Biochemist: The target is a DUF1330 domain-containing protein from Alphaproteobacteria: MAIIDYTRAALDAADSTLAEAGPVYMVNLVRYRDQAIYEATFEAASDLPPCSGREAYFQRYARAFQTIARGEDYSVFWVGNVRGVLVGVAGEAWDDIVIVRYASFATLRRILENPAYAEQAAPHRHAALADWKFMVTTQPELPR

The starting binder is a nanobody: EVQLVESGGGLVQAGGSLRLSCVASGITEISFFMAWYRQPPGNERDWVATIIGDTTRYADSVKGRFTVSRDNAKNTLYLQMNSLEPEDTATYYCWDNIRRIWGQGTLVTVSS

This is the structural model for those sequences.
Amino acid sequence: MAIIDYTRAALDAADSTLAEAGPVYMVNLVRYRDQAIYEATFEAASDLPPCSGREAYFQRYARAFQTIARGEDYSVFWVGNVRGVLVGVAGEAWDDIVIVRYASFATLRRILENPAYAEQAAPHRHAALADWKFMVTTQPELPR
Amino acid sequence: EVQLVESGGGLVQAGGSLRLSCVASGITEISFFMAWYRQPPGNERDWVATIIGDTTRYADSVKGRFTVSRDNAKNTLYLQMNSLEPEDTATYYCWDNIRRIWGQGTLVTVSS
Repeated sequence: MAIIDYTRAALDAADSTLAEAGPVYMVNLVRYRDQAIYEATFEAASDLPPCSGREAYFQRYARAFQTIARGEDYSVFWVGNVRGVLVGVAGEAWDDIVIVRYASFATLRRILENPAYAEQAAPHRHAALADWKFMVTTQPELPR
Repeated sequence: EVQLVESGGGLVQAGGSLRLSCVASGITEISFFMAWYRQPPGNERDWVATIIGDTTRYADSVKGRFTVSRDNAKNTLYLQMNSLEPEDTATYYCWDNIRRIWGQGTLVTVSS
């Protein structure tokens, strides 16, 4: 069973390294399933037509996320289509990189720890993604 | 089966305004990842604007003059075009980036 989800421990560890309450840029490197695969326990899926992993991610997950995150200070910073992996492990493949800016790591945590996220958004992400890297970054200050 | 149909094009004098609409049919919800492109006569299709969720981006040539928006309840993407210039003359197309489908196009002619 592939693990494509974060843990409470990983969130706590990342939080402890962020001394300042400044913006974070969350890097999502994603690979989609050809078709979205919903777990039987997500009963709302029975009313949804079949779709690609890409559609499940950019339409269904993104819509649910937007609803849950309403009023929070975040925005899509950058989207890139991965055209090739020039250096990686054998067979490594990715589809997109999506970078989302949050006003702070706390902003992200409020969204992820909202029960509605686990109930209504996460099932779409699980259905959509075959692989996922989710990294917290901060933008360094540059010399003047 | 999913179709995008643009409307609102026409002839307008320089300095004028138009609002284009792109209505999605055959689906219950317009894509969260949409764009506008335009094809000037005799030229290739150029990117104009993108909307993904609530984030918008614009080509430099239209920034400050054009505004992209989406009305999910009406299943419609809009392009508000102000301060039109003759160089804006083109067939305008909406693009569903998720489903990778184009609309039929609507012609905008800006006269001097």

Where do they meet?

Structural biologist: Mainly along a helical stretch of the target bearing Arg54, Glu55, Phe58, Gln59, Ala62, Arg63 and Gln66, and at Val76 on a nearby strand. Numbering is sequential along each chain, with no antibody scheme. Every structure and outcome here is predicted, and none rests on binding measurements.

Biochemist: Round one edits the nanobody with p.Ile30Thr in CDR1, plus p.Gly53Asn and p.Thr55Asp in CDR2. What happens?

Structural biologist: They are expected to hurt badly, leaving no reliable binding arrangement. Ile30's backbone originally hydrogen-bonds to target Gln59, Gly53 grazes target Gln66, and Thr55 rests on target Val76, bonding to its backbone. Crowding or a poorly placed charge could be responsible.

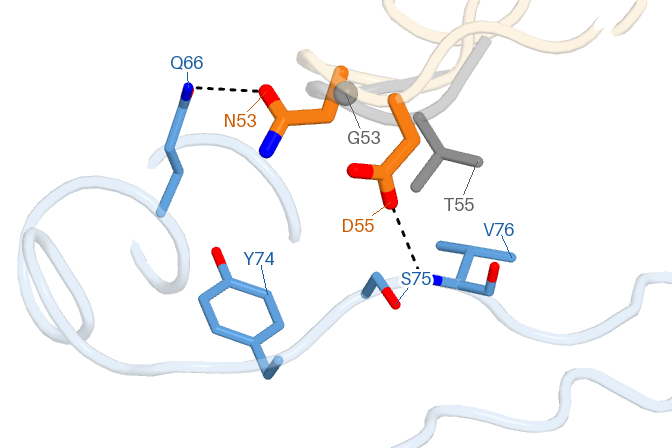
Edits p.Thr55Asp and p.Gly53Asn near target Gln66, Tyr74, Ser75 and Val76, with old side chains gray, new ones orange and the target blue. The close-ups each come from a single predicted structure, whose polar contacts are dashed; a bond that most other predictions lack is treated as absent in the text.

Biochemist: What about p.Glu29Leu, p.Asp54Arg and p.Arg99Ile, one in each CDR?

Structural biologist: This set is expected to hurt severely, and its placement is uncertain. It removes Glu29's salt bridge to target Arg63, Arg99's to target Glu55, and the binder Asp54 side chain that hydrogen-bonds to target Gln66. Poorer charge matching is a plausible cause.

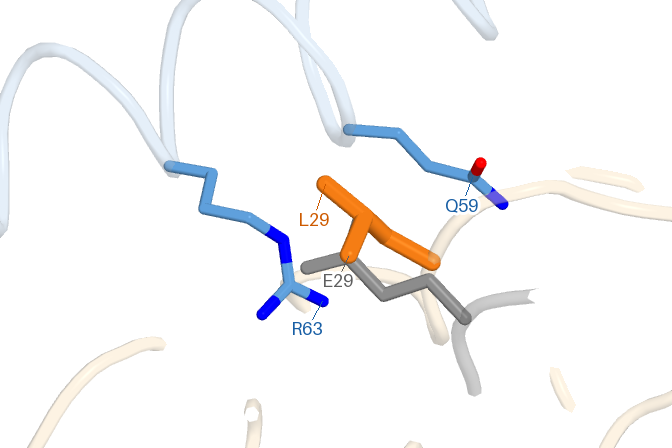
Edit p.Glu29Leu beside target Gln59 and Arg63.

Biochemist: And p.Arg57Asn alone, in CDR2?

Structural biologist: It is expected to help, and becomes the best design so far. Arginine hydrogen-bonds to the target backbone at Val76 and Phe77, whereas asparagine makes no lasting contact. Elsewhere, Ile30's backbone gains a bond to target Arg63, while Phe32 stops leaning on target Gln59. The contacts don't clearly explain the gain.

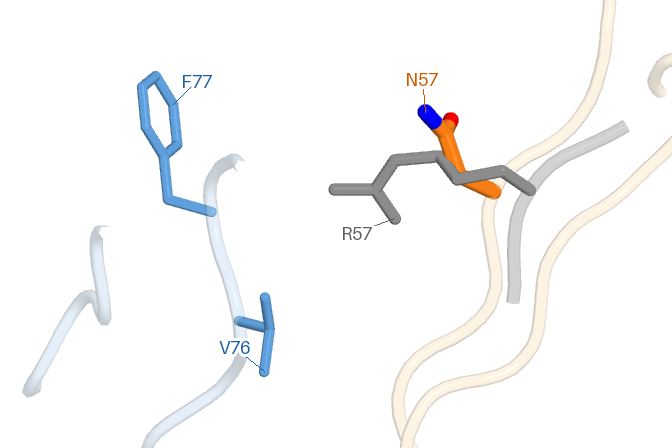
Edit p.Arg57Asn near target Val76 and Phe77.

Biochemist: On that background, how do p.Glu29Val and p.Asn97Lys fare?

Structural biologist: The pair is expected to hurt greatly. Val29 still touches target Arg63 but cannot form a salt bridge. In CDR3, Asn97 hydrogen-bonds to target Arg54 through backbone and side chain; lysine hardly reaches it and brings a like charge. Ile30 also loses its bond to target Gln59.

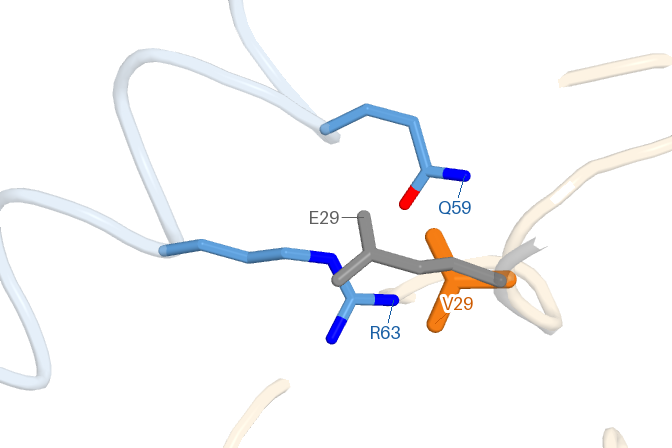
Edit p.Glu29Val beside target Gln59 and Arg63.

Biochemist: Round five combines p.Phe33Arg and p.Ile98Val. With what result?

Structural biologist: They are expected to hurt a great deal, and no dependable complex emerges. Phe33 normally lies against target Phe58 and Val79, and Ile98 against target Glu55, Phe58 and Gln59. Burying arginine in that hydrophobic patch looks costly, though the edits aren't tested separately.

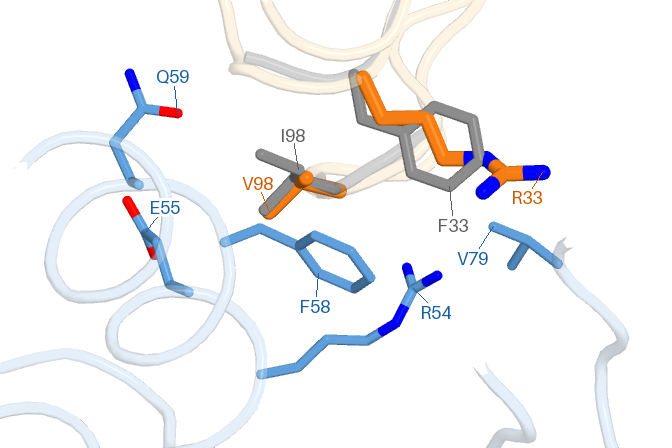
Edits p.Ile98Val and p.Phe33Arg, overlaid on the earlier pose, with target Arg54, Glu55, Phe58, Gln59 and Val79.

Biochemist: What of p.Thr28Pro, p.Glu29Asp and p.Ile98Val?

Structural biologist: Together they are expected to help, and all carry forward into the best design so far. Position 28 stays clear of the target, and the shorter Asp29 gives up the salt bridge to target Arg63. Val98 leaves target Gln59, keeps Glu55 and Phe58, and adds a backbone hydrogen bond to Arg54. Binder Phe32 now reaches target Phe58 too. The credit can't be divided, but valine's acceptability here points toward Arg33 as the previous round's problem.

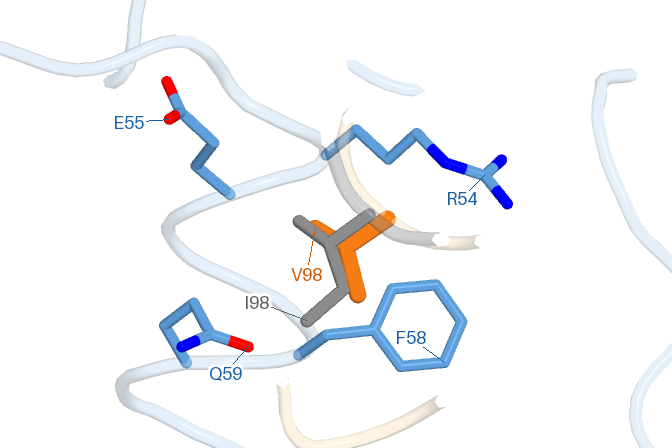
Edit p.Ile98Val with target Arg54, Glu55, Phe58 and Gln59.

Biochemist: Does p.Gly53Thr by itself change much?

Structural biologist: It is expected to hurt considerably. Glycine brushes target Gln66, while threonine brushes Val76 instead. Asp29 gains a salt bridge to target Arg63, but hydrogen bonds from Ile30 to target Arg63 and binder Asp54 to target Gln66 disappear, as does Phe32's contact with target Phe58. The loop may need glycine's small size or backbone freedom.

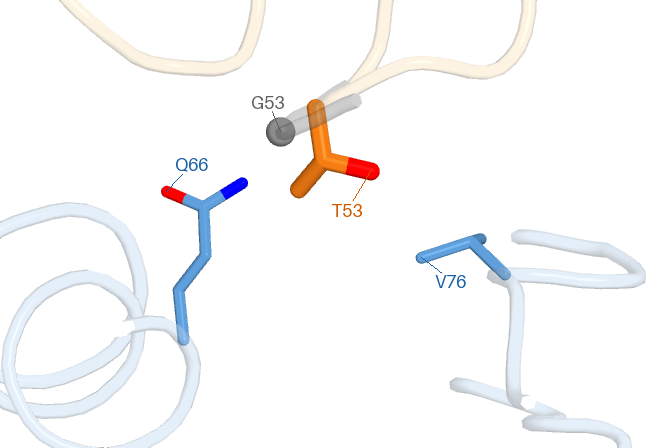
Edit p.Gly53Thr near target Gln66 and Val76.

Biochemist: Round eight is p.Asn97Met. How does it compare?

Structural biologist: This is expected to hurt substantially. Methionine keeps the backbone bond to target Arg54 but lacks asparagine's amide oxygen, and the side-chain bond goes. Farther off, Phe32 trades target Phe58 for Gln59, and binder Asp54 and Thr55 lose some hold. The amide may help seat the whole interface.

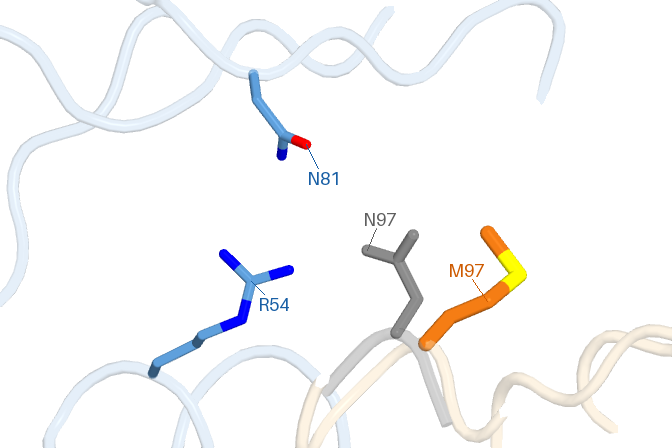
Edit p.Asn97Met near target Arg54 and Asn81.

Biochemist: And p.Ile52Asn, p.Thr55Pro and p.Arg99Phe together?

Structural biologist: They are expected to hurt heavily, with no trustworthy docking. Ile52 and Thr55 otherwise cover target Val76. Asparagine is less hydrophobic, proline cannot donate a hydrogen bond, and phenylalanine cannot replace Arg99's salt bridge to target Glu55. Any could contribute.

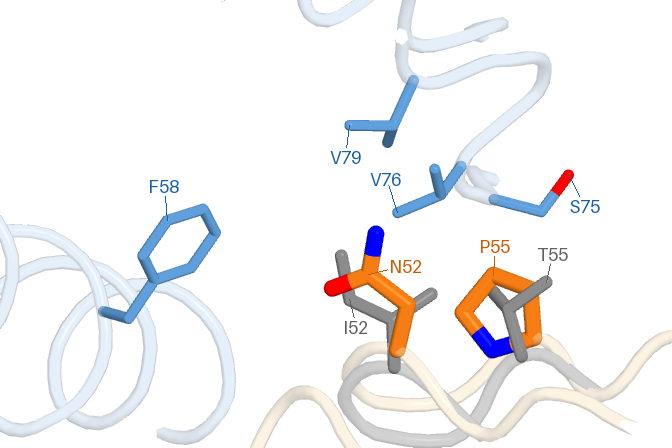
Edits p.Ile52Asn and p.Thr55Pro, overlaid on the earlier pose, with target Phe58, Ser75, Val76 and Val79.

Biochemist: How about p.Thr55Ser?

Structural biologist: It is expected to make little difference, so threonine stays. Serine preserves the hydrogen bond to the backbone of target Val76 but loses the packing against that residue, suggesting threonine's methyl group is dispensable.

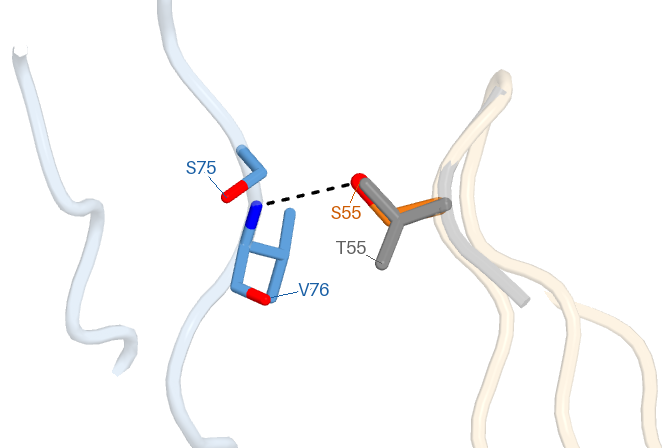
Edit p.Thr55Ser beside target Ser75 and Val76.

Biochemist: Round eleven pairs p.Phe33Leu with p.Gly53Thr. The outcome?

Structural biologist: That is expected to hurt markedly. Leucine retains phenylalanine's contacts with target Phe58 and Val79, and Asp29 engages target Gln59 and Arg63. However, the losses seen with Thr53 alone recur. That edit could explain the result, leaving leucine's effect unresolved.

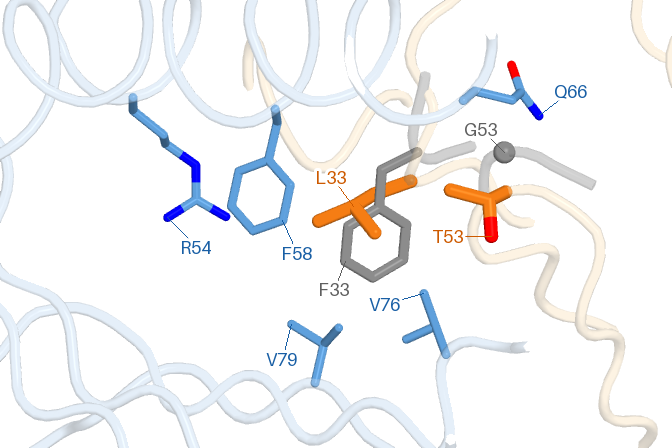
Edits p.Phe33Leu and p.Gly53Thr with target Arg54, Phe58, Gln66, Val76 and Val79.

Biochemist: What do p.Ser31Val, p.Phe32Tyr and p.Asn97Ser do?

Structural biologist: The trio is expected to hurt a lot. Position 31 remains peripheral. Tyr32 keeps phenylalanine's contacts with target Phe58, Ala62 and Arg63 but loses Gln66, and binder Thr55 slips off target Val76. Ser97, like methionine, makes only the backbone bond to target Arg54, which fits a need for the amide without proving it.

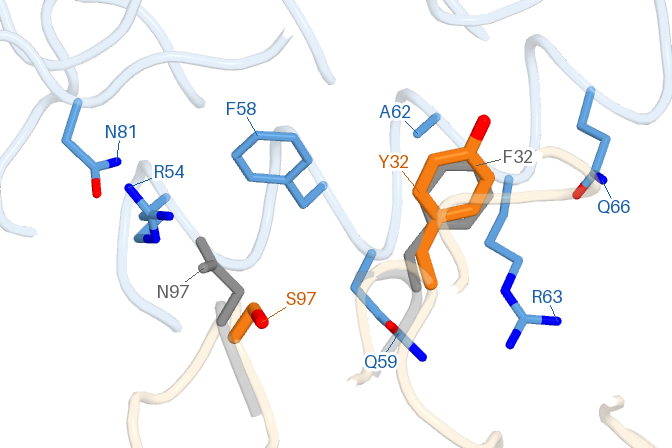
Edits p.Phe32Tyr and p.Asn97Ser with target Arg54, Phe58, Gln59, Ala62, Arg63, Gln66 and Asn81.

Biochemist: And p.Ser31Phe with p.Val98Leu?

Structural biologist: Both together are expected to hurt sharply, and the binder finds no convincing position. Ser31 only skims target Gln59 and Arg63, while Val98 nestles against target Glu55 and Phe58. A bulky ring at the rim, or leucine's different branching, might disturb the fit.

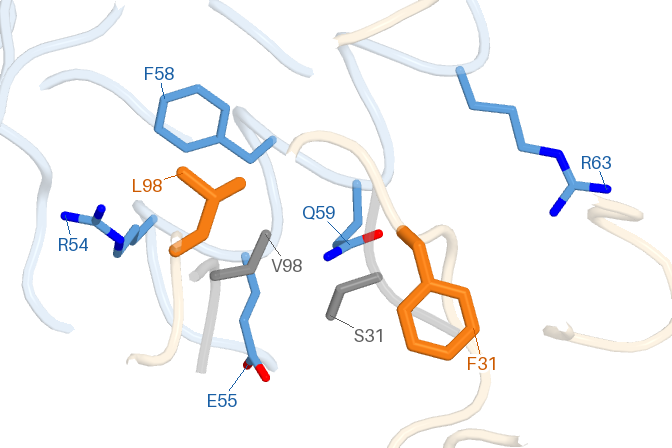
Edits p.Val98Leu and p.Ser31Phe with target Arg54, Glu55, Phe58, Gln59 and Arg63.

Biochemist: Round fourteen brings p.Asp29Glu, p.Ile52Leu and p.Val98Phe. What is predicted?

Structural biologist: They are expected to hurt badly, again without a credible complex. Glu29 restores the original residue, and Leu52 keeps a hydrophobic side chain where isoleucine meets target Val76. I suspect Phe98 is too large for valine's place against target Glu55 and Phe58, though that isn't isolated.

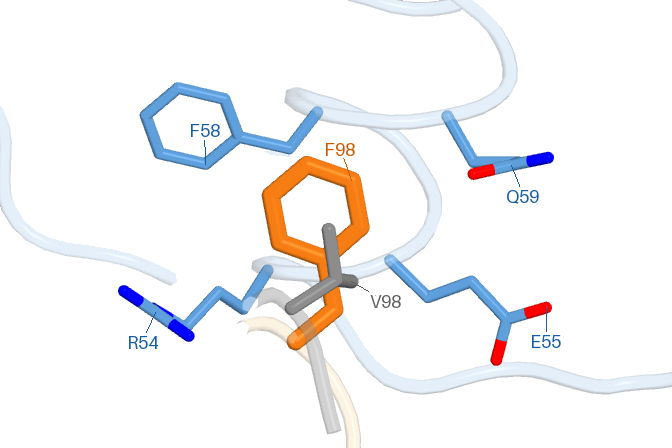
Edit p.Val98Phe with target Arg54, Glu55, Phe58 and Gln59.

Biochemist: How do p.Phe32Met and p.Arg100Lys do?

Structural biologist: These are expected to hurt, though less drastically. Met32 still covers target Ala62, Arg63 and Gln66 but exchanges Phe58 for Gln59, giving up the contact between aromatic rings. Lys100, like arginine, puts positive charge near target Arg54. Ile30 loses its bond to target Arg63, and new contacts from binder Asp29, Asp54 and Thr55 apparently don't compensate.

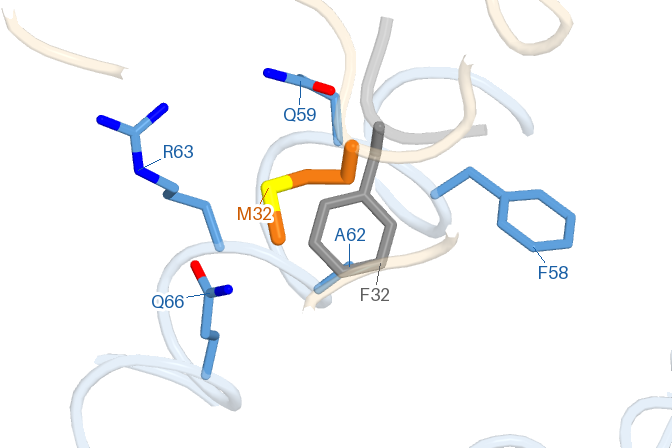
Edit p.Phe32Met with target Phe58, Gln59, Ala62, Arg63 and Gln66.

Biochemist: What about p.Phe32Gln and p.Val98Asp?

Structural biologist: This combination is expected to hurt severely, leaving the binding arrangement unresolved. Both original side chains shelter target Phe58. Polar replacements probably suit that ring poorly, and Asp98 would also put negative charge beside target Glu55.

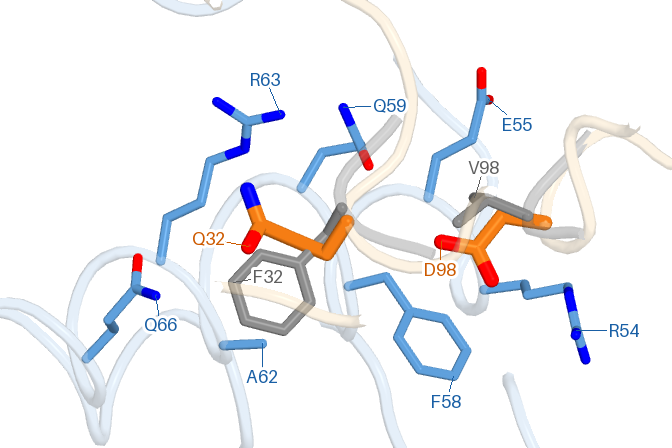
Edits p.Phe32Gln and p.Val98Asp, overlaid on the earlier pose, with target Arg54, Glu55, Phe58, Gln59, Ala62, Arg63 and Gln66.

Biochemist: And p.Ser31Ala with p.Ile52Leu?

Structural biologist: They are expected to help, and both join the best design so far. Their own contacts hardly change: Ala31 skims target Gln59 and Arg63, and Leu52 rests on target Val76. Asp29, however, gains a hydrogen bond to target Gln59 and a salt bridge to Arg63. Binder Asp54 adds a backbone bond to target Gln66, while binder Thr55 loses its packing on target Val76. A subtle reseating may explain the gain, with neither edit individually credited.

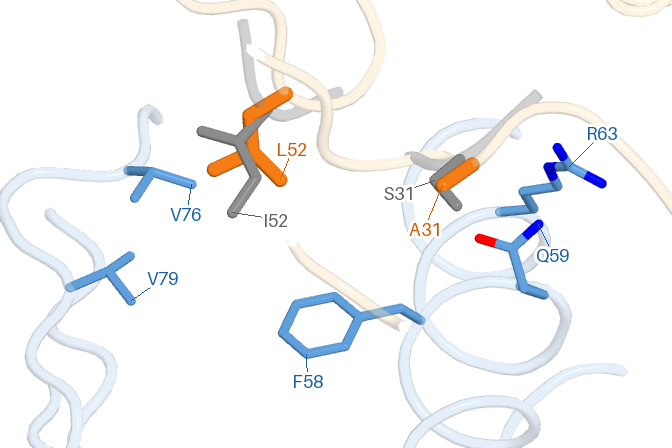
Edits p.Ile52Leu and p.Ser31Ala with target Phe58, Gln59, Arg63, Val76 and Val79.

Biochemist: Which design is best overall?

Structural biologist: That one, carrying p.Thr28Pro, p.Glu29Asp, p.Ser31Ala, p.Ile52Leu, p.Arg57Asn and p.Ile98Val. It is predicted to be far better than the start, with a confidently modelled interface: EVQLVESGGGLVQAGGSLRLSCVASGIPDIAFFMAWYRQPPGNERDWVATILGDTTNYADSVKGRFTVSRDNAKNTLYLQMNSLEPEDTATYYCWDNVRRIWGQGTLVTVSS

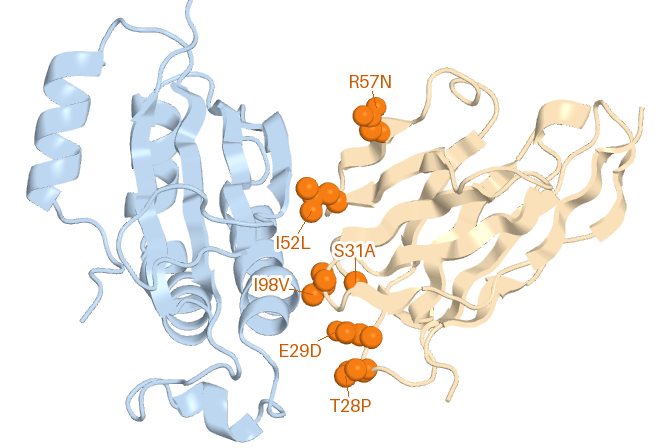
The final complex, with the target pale blue, the binder pale orange and side chains differing from the start as orange spheres.

Biochemist: So what does this target want from a binder?

Structural biologist: The predictions favor a hydrophobic core around target Phe58, built from binder Phe32, Phe33 and a compact, beta-branched Val98, with an aliphatic residue at binder position 52 covering target Val76. Around it they favor matched polar partners: Asn97 for target Arg54, Arg99 for target Glu55, Asp29 and the CDR1 backbone for target Gln59 and Arg63, and binder Asp54 for target Gln66 and Arg70. Binder Arg100 forms a salt bridge with target Asp96 in the final model, despite lying near Arg54.

They also favor glycine at binder position 53, a small residue at 31, and asparagine over arginine at 57, so more contacts are not always better. The clearest things to avoid are threonine in place of Gly53 and losing the Asn97 amide. Polar or charged residues in the core, bulk at 31 or 98, and removing the matched charges also look unfavorable, although that evidence comes only from combined edits.